Editing a minibinder against bacterial phosphoglycolate phosphatase

Our target was a bacterial phosphoglycolate phosphatase, with this sequence: MRLILFDIDGTLLWTNGAGRRAIHRALLDEMGTAGPIDGYRFDGKTDPQIVRELLELAGHPDARSETCVTAVCRRYVDLLTAELAQPTQVTKLYPGISELLTALEPHEAAGRAVVGLLTGNVEHGATLKLRSAGLDPARFVVGAFGSDSGRRSDLPAIAAERAGRKTGHRFIGADLVIVGDTPDDVACGRPIGARTVAVATGFYDVAALRAAGATHVFQDLVDTPAVLEALFS

Our starting design was a minibinder of 76 residues: MSAFESMSEREQERLNFKVADVLNQFAGSDSPELKAIDIASLDLRNPADREALKRLWKSDPRIREQLGGNLGLSFD

The site on the target consisted mostly of loops, and the binder laid its second helix across them. At one end, binder Arg10 and Arg14 formed salt bridges with target Asp220. In the middle, binder Phe17 and Ala20 rested against target Trp14. At the other end, binder residues 24 to 26 met target Asn16, Gly17, Arg20 and the loop from Asp38 to Arg41.

Every structure and every effect on binding here was computed, and none was measured. Each mutant was built from, and compared with, the best design up to that point, which I'll call the template. Edits always refer to binder residues.

The first mutant was Glu13→Phe + Asn24→Ser, and the predicted verdict was strongly destabilizing for binding. On helix 2, Phe13 packed against target Pro95, which the glutamate had only grazed. Asn24, however, had hydrogen-bonded to target Asn16 and rested on Gly17, and the shorter serine hardly reached either. That loss was a plausible cause, though the two edits were not separated.

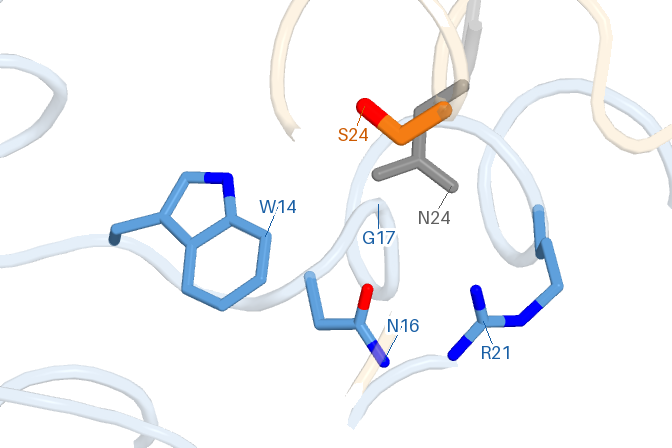
Asn24→Ser, with the old side chain in gray, the new one in orange, and target Trp14, Asn16, Gly17 and Arg21 in blue. These views use one predicted model apiece and draw its polar contacts as dashes; only those that persist from model to model count as bonds in the text.

For Ala40→Ser, the computed outcome was essentially no change in engagement of the target. This binder loop position had brushed target Asn16 and Val90, and serine settled against Val90. The small extra contact apparently counted for little, and the template kept alanine.

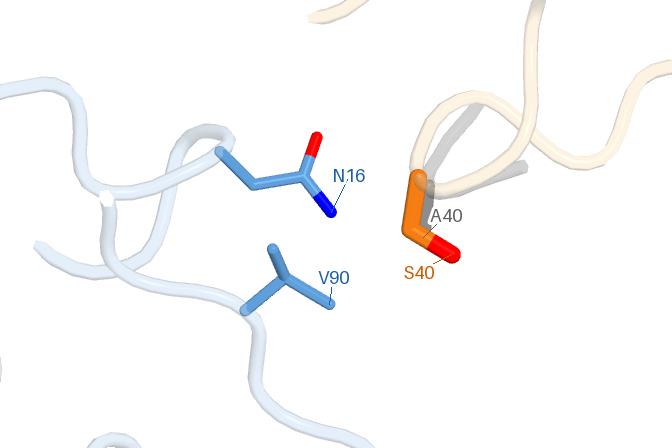
Ala40→Ser beside target Asn16 and Val90.

The Asn24→Gly + Phe26→Val mutant was predicted to lose a great deal of affinity. Asn24 had bonded to target Asn16, and Phe26 had lain against target Asp38 and Gly39. The mutant could not be placed reliably, so there were no new contacts to read. Glycine removes a side chain and tends to loosen a helix, while valine covers less surface than phenylalanine, and either could have mattered.

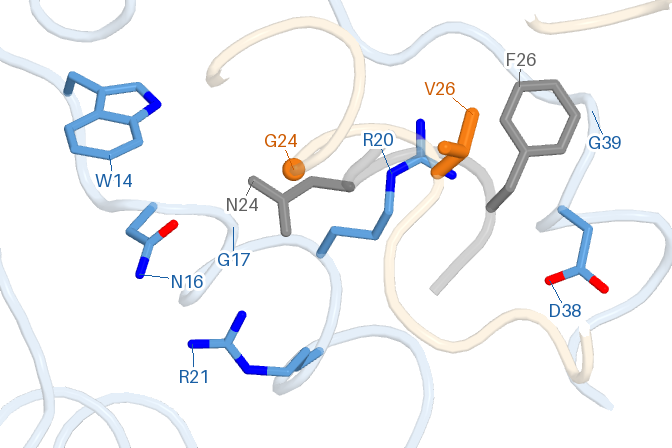
Asn24→Gly + Phe26→Val near target Asn16, Gly17, Asp38 and Gly39.

For Phe17→Asn + Phe26→Arg, modelled affinity declined sharply. The Phe17 ring had nestled among target Trp14, Lys92 and Tyr94, and again no trustworthy bound structure emerged. Exchanging both aromatic rings for polar groups probably removed useful packing, but I can't divide the blame.

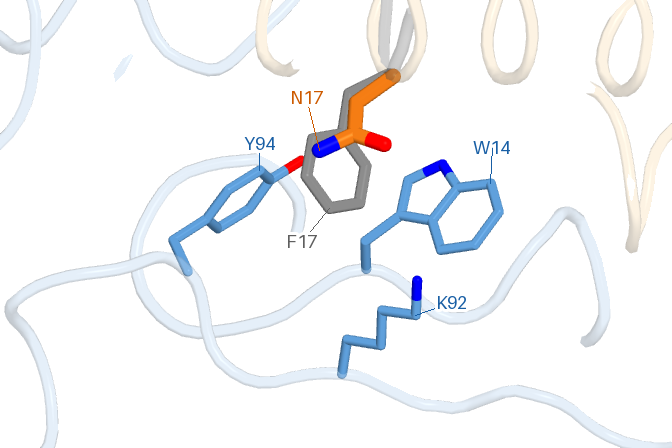
Phe17→Asn, laid onto the earlier design's pose, with target Trp14, Lys92 and Tyr94.

Against the template, the predicted binding outcome for Phe17→Ile + Gln25→Phe was a wash. Isoleucine held on to target Trp14 but let go of Lys92 and Tyr94. Phe25 kept the backbone hydrogen bonds to target Arg20 and Gly39, gave up the glutamine's bond to Arg41, and reached target Phe203. Binder Asn24 also gained a bond to the backbone of target Asn16. Gains and losses may have cancelled, and neither edit was kept.

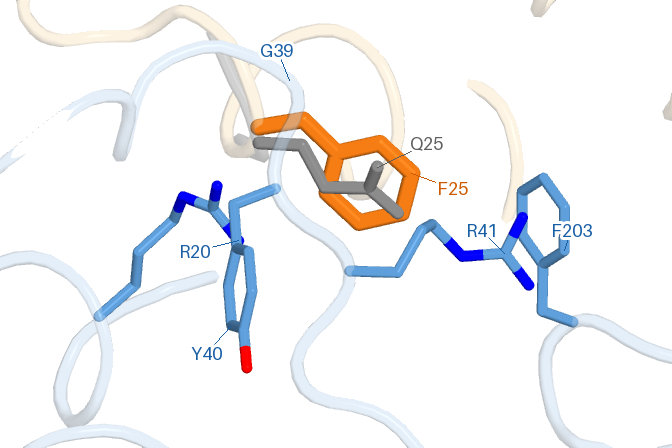
Gln25→Phe among target Arg20, Gly39, Tyr40, Arg41 and Phe203.

Next came Asn70→Met, on helix 5, and the computed verdict was neutral for binding. Both side chains leaned on target Phe203, so the more hydrophobic one found no new partner. Asparagine stayed.

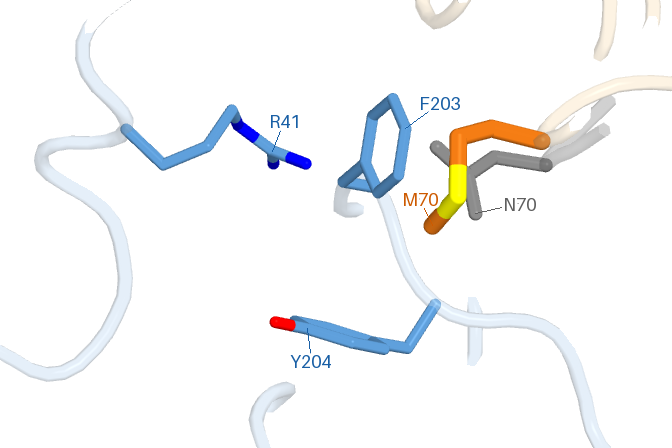
Asn70→Met with target Arg41, Phe203 and Tyr204.

Ala20→Asp made no appreciable difference to predicted engagement. Aspartate lay against target Trp14 as alanine had, and binder Arg14 added packing against target Asp220. A short, charged side chain seemed to be tolerated here, but it was not carried forward.

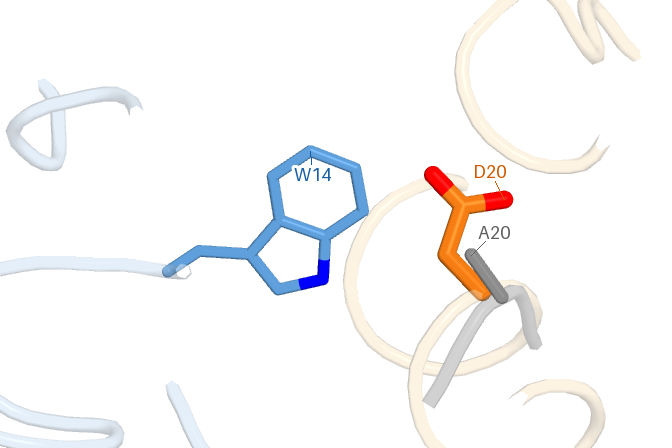
Ala20→Asp next to target Trp14.

The Ala40→Gln mutant was predicted to gain affinity. Where alanine had scarcely met the target, glutamine hydrogen-bonded to target Arg21 through its side chain and to target Asn16 through its backbone. Binder Asn24 and Ile39 also gained bonds to that asparagine, and binder Lys18 picked up target Thr201. A longer polar side chain plausibly helped seat the loop on this polar patch. This mutant became the template.

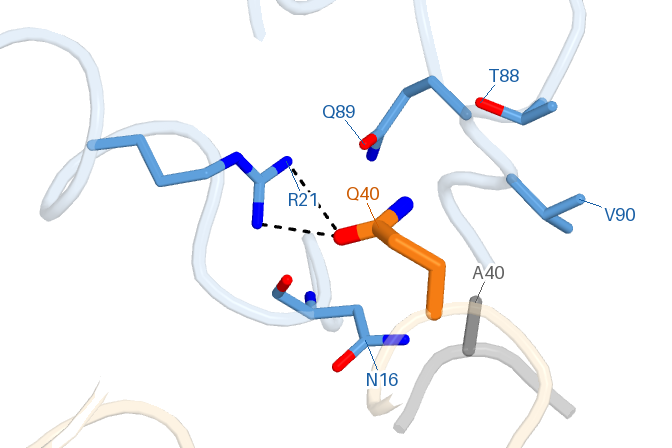
Ala40→Gln with target Asn16, Arg21, Thr88, Gln89 and Val90.

For Phe17→Tyr + Gln66→Met, modelled affinity improved. Tyrosine preserved the ring's packing with target Trp14, Lys92 and Tyr94. On helix 5, Gln66 had bonded to target Arg41 in the starting design but by now only skimmed it, as did methionine. Binder Gln40 even lost its bond to target Arg21. The contacts did not explain the gain or reveal which edit supplied it. Both joined Gln40 in the template.

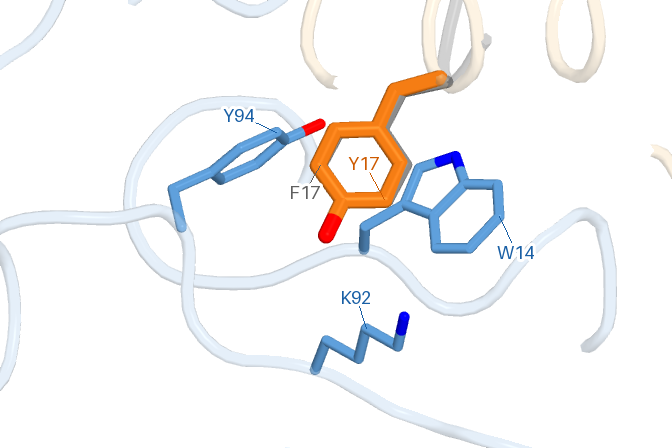
Phe17→Tyr among target Trp14, Lys92 and Tyr94.

Compared with that template, Lys18→Thr was a loss in predicted binding. From helix 2, lysine had reached the backbone of target Ala200 with a hydrogen bond and lain along Thr201, whereas threonine made only glancing contact with that loop. Binder Asp21 took up packing on target Phe203 as binder Asn70 left it, and the salt bridge from binder Arg14 to target Asp220 disappeared. Lysine's reach appeared to matter, and it was retained.

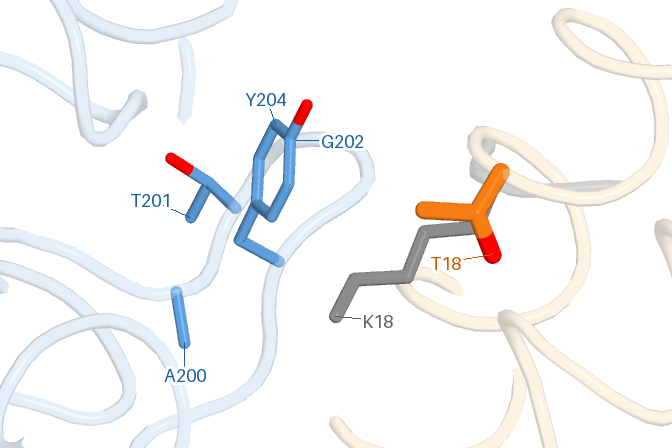
Lys18→Thr near target Ala200, Thr201, Gly202 and Tyr204.

For Gln40→Glu, the computed verdict was strongly destabilizing for binding. In this template the glutamine only lightly touched target Asn16, Arg21, Thr88 and Gln89. Glutamate gained a hydrogen bond to Thr88, while the backbone of binder Asn24 lost one to target Arg20. That exchange hardly accounted for so large a drop. Since the side chains are nearly the same shape, I suspect the negative charge. Glutamine stayed.

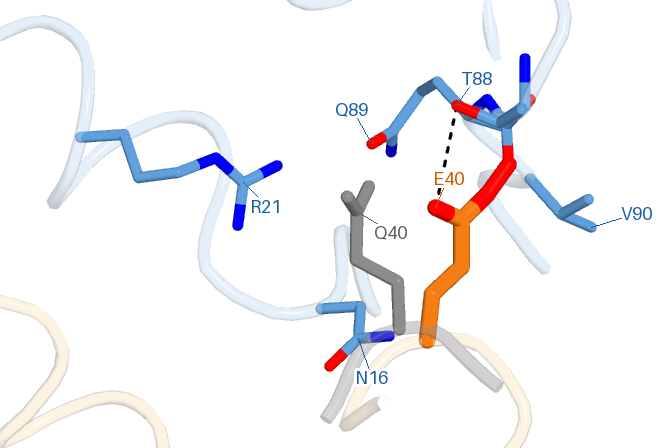
Gln40→Glu with target Asn16, Arg21, Thr88 and Gln89.

The outcome of Arg10→Ala + Ala20→Leu was a large loss in predicted engagement. Arg10, early in helix 2, had paired with target Asp220 and rested on Val222, and alanine made no lasting contact. Leu20 still met target Trp14, but binder Asn24 lost its bond to the backbone of target Asn16. Either change could have contributed, and the pair was dropped.

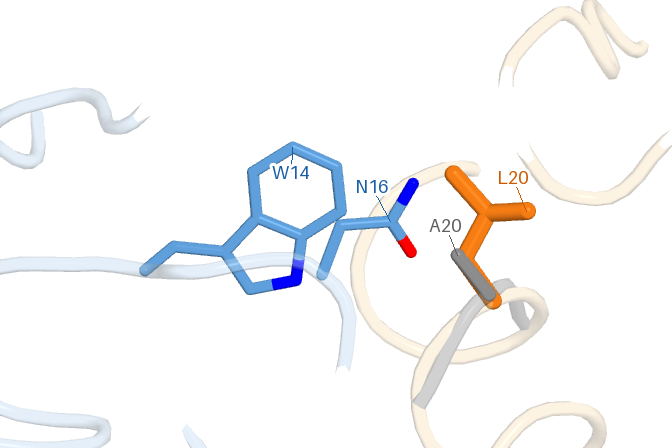
Ala20→Leu, from the double mutant, beside target Trp14 and Asn16.

The Phe26→Lys + Ala27→Met mutant was predicted to lose much of its affinity. Lysine formed a salt bridge with target Asp38, replacing the ring's packing over Asp38 and Gly39. Position 27, in the following binder loop, remained at the fringe of that aspartate, and binder Gln25 lost its backbone bond to target Arg20. Surface salt bridges compete with water, and this one perhaps could not repay what was lost. The template was unchanged.

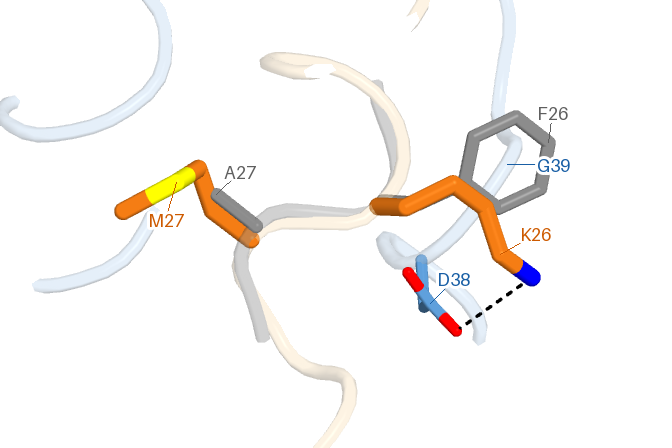
Phe26→Lys + Ala27→Met near target Asp38 and Gly39.

For Ala20→Leu alone, modelled affinity declined. Leucine stayed against target Trp14, and binder Asn24 again lost its bond to the backbone of target Asn16. Binder Lys18 traded packing on target Thr201 for a bond to the Gly202 backbone, and binder Met66 reached target Phe203. Since aspartate had been tolerated, leucine's greater bulk may have nudged the helix. Alanine stayed. The drop was smaller than with Arg10→Ala included, suggesting that the arginine made its own contribution.

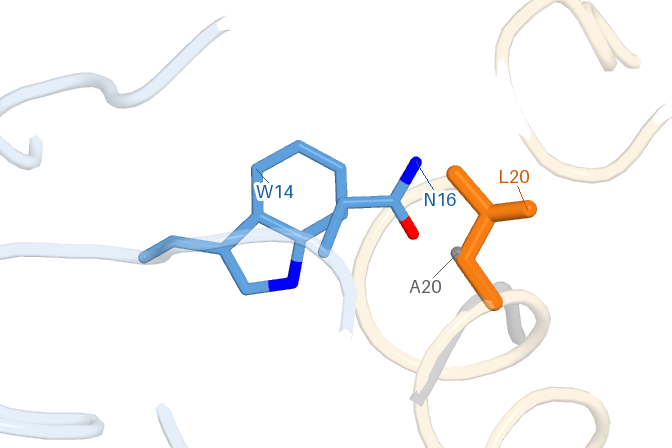
Ala20→Leu with target Trp14 and Asn16.

Relative to the template, Asp21→Lys + Asn24→Asp was a heavy loss in computed binding. On helix 2, Asp21 had hydrogen-bonded to target Trp14, whereas lysine simply lay against Trp14, Gly202 and Phe203. Asp24 formed a salt bridge with target Arg20 and gave up the bonds to Asn16. Binder Tyr17 also came off target Trp14, and binder Ile39 lost its bond to target Asn16. The altered charges seemed to disturb the center of the interface, and neither was kept.

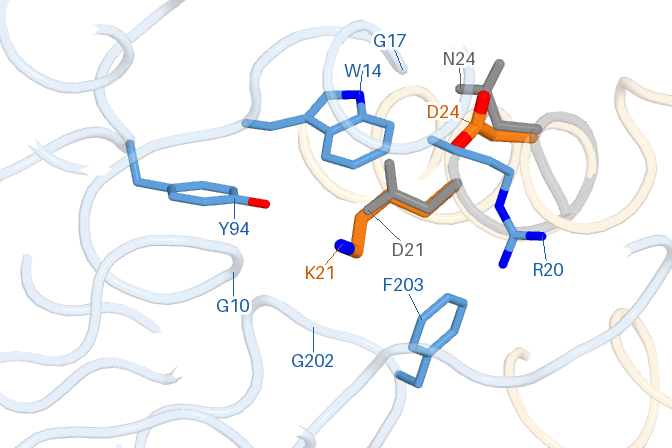
Asp21→Lys + Asn24→Asp among target Trp14, Gly17, Arg20, Gly202 and Phe203.

Then came Asn24→Thr, predicted to be destabilizing for binding. Asparagine had bonded to both the side chain and the backbone of target Asn16, and through its own backbone to target Arg20. Threonine touched target Asn16 and Gly17 without those bonds. Binder Gln40 gained a bond to that asparagine while binder Ile39 lost one. This single edit pointed to the value of hydrogen bonding from position 24, and the template stood.

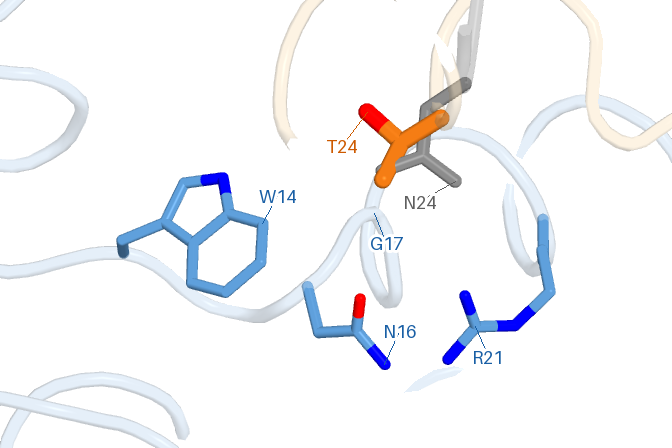
Asn24→Thr with target Trp14, Asn16, Gly17 and Arg21.

For Glu13→Ile + Gln40→Trp, the computed outcome was a large loss of engagement. Both original residues had made only faint contacts, Glu13 with target Pro95 and Gln40 with the patch around target Asn16 and Thr88. The mutant had no dependable placement. Tryptophan may have been too bulky there, but the contacts could not settle it, and both edits were discarded.

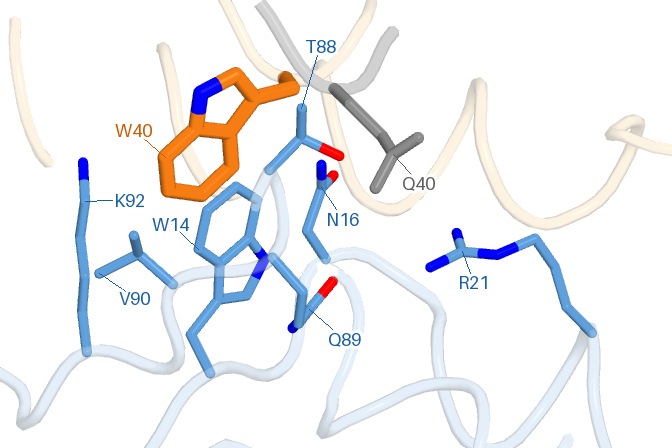
Gln40→Trp near target Asn16, Arg21, Thr88, Gln89 and Val90.

The Asn24→Trp + Gln25→Met mutant was predicted to gain affinity. Tryptophan, whose ring carries a hydrogen-bond donor, preserved the bonds to the side chain and backbone of target Asn16 while spreading over Asn16, Gly17 and Arg21. Methionine kept the backbone bonds to target Arg20 and Gly39 and extended its packing to Gly39, Arg41 and Phe203. Elsewhere, binder Tyr17 gained a backbone bond to target Trp14, and binder Asp21 and Met66 met target Phe203 and Arg41, respectively. The backbone bonds from binder positions 24 and 39 were lost, as was the packing of binder Asn70. Covering more surface while keeping key hydrogen bonds was the likely benefit, with credit belonging to the pair. Both were kept.

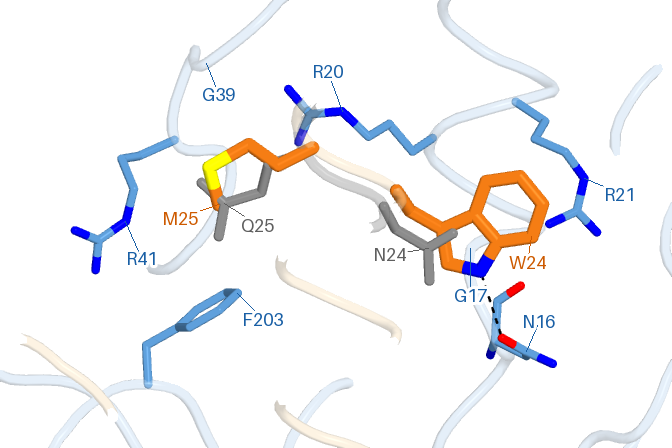
Asn24→Trp + Gln25→Met among target Asn16, Gly17, Arg20, Arg21, Gly39, Arg41 and Phe203.

That mutant was the best design overall, with a confidently modelled interface and far better predicted binding than the start. It carried Phe17→Tyr + Asn24→Trp + Gln25→Met + Ala40→Gln + Gln66→Met, giving this sequence: MSAFESMSEREQERLNYKVADVLWMFAGSDSPELKAIDIQSLDLRNPADREALKRLWKSDPRIREMLGGNLGLSFD

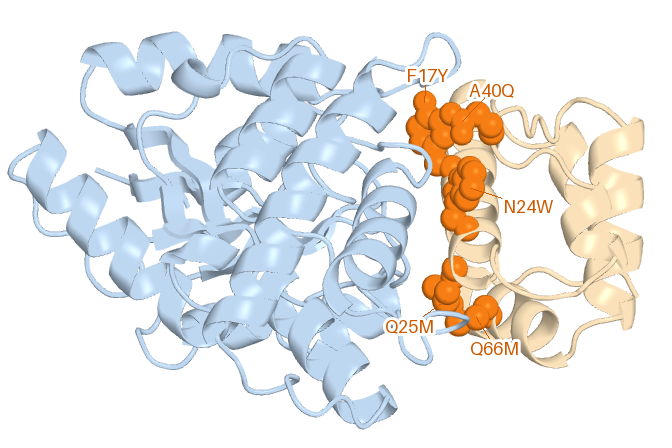
The whole final complex, with the target in pale blue, the binder in pale orange, and the side chains that differ from the start as orange spheres.

So what did this target want from a binder? The predictions favored an interface carried by helix 2, beginning with long, basic side chains: Arg10 and Arg14 facing target Asp220, and Lys18 reaching the backbone of target Ala200. Around target Trp14, they favored an aromatic ring at binder position 17, a small residue at 20 and a hydrogen-bonding aspartate at 21. Further along, they favored a residue at 24 that could bond to target Asn16, best of all tryptophan paired with methionine at 25, with phenylalanine retained at 26. Outside the helix, neutral, polar glutamine did best at 40, while the case for Met66 rested on its pairing with Tyr17.

The predictions argued against threonine at binder positions 18 or 24, leucine at 20, glutamate at 40 and removing Arg10. They also went against both double mutants that gained a salt bridge at the expense of existing packing or hydrogen bonds, so a new contact was best judged alongside whatever it displaced.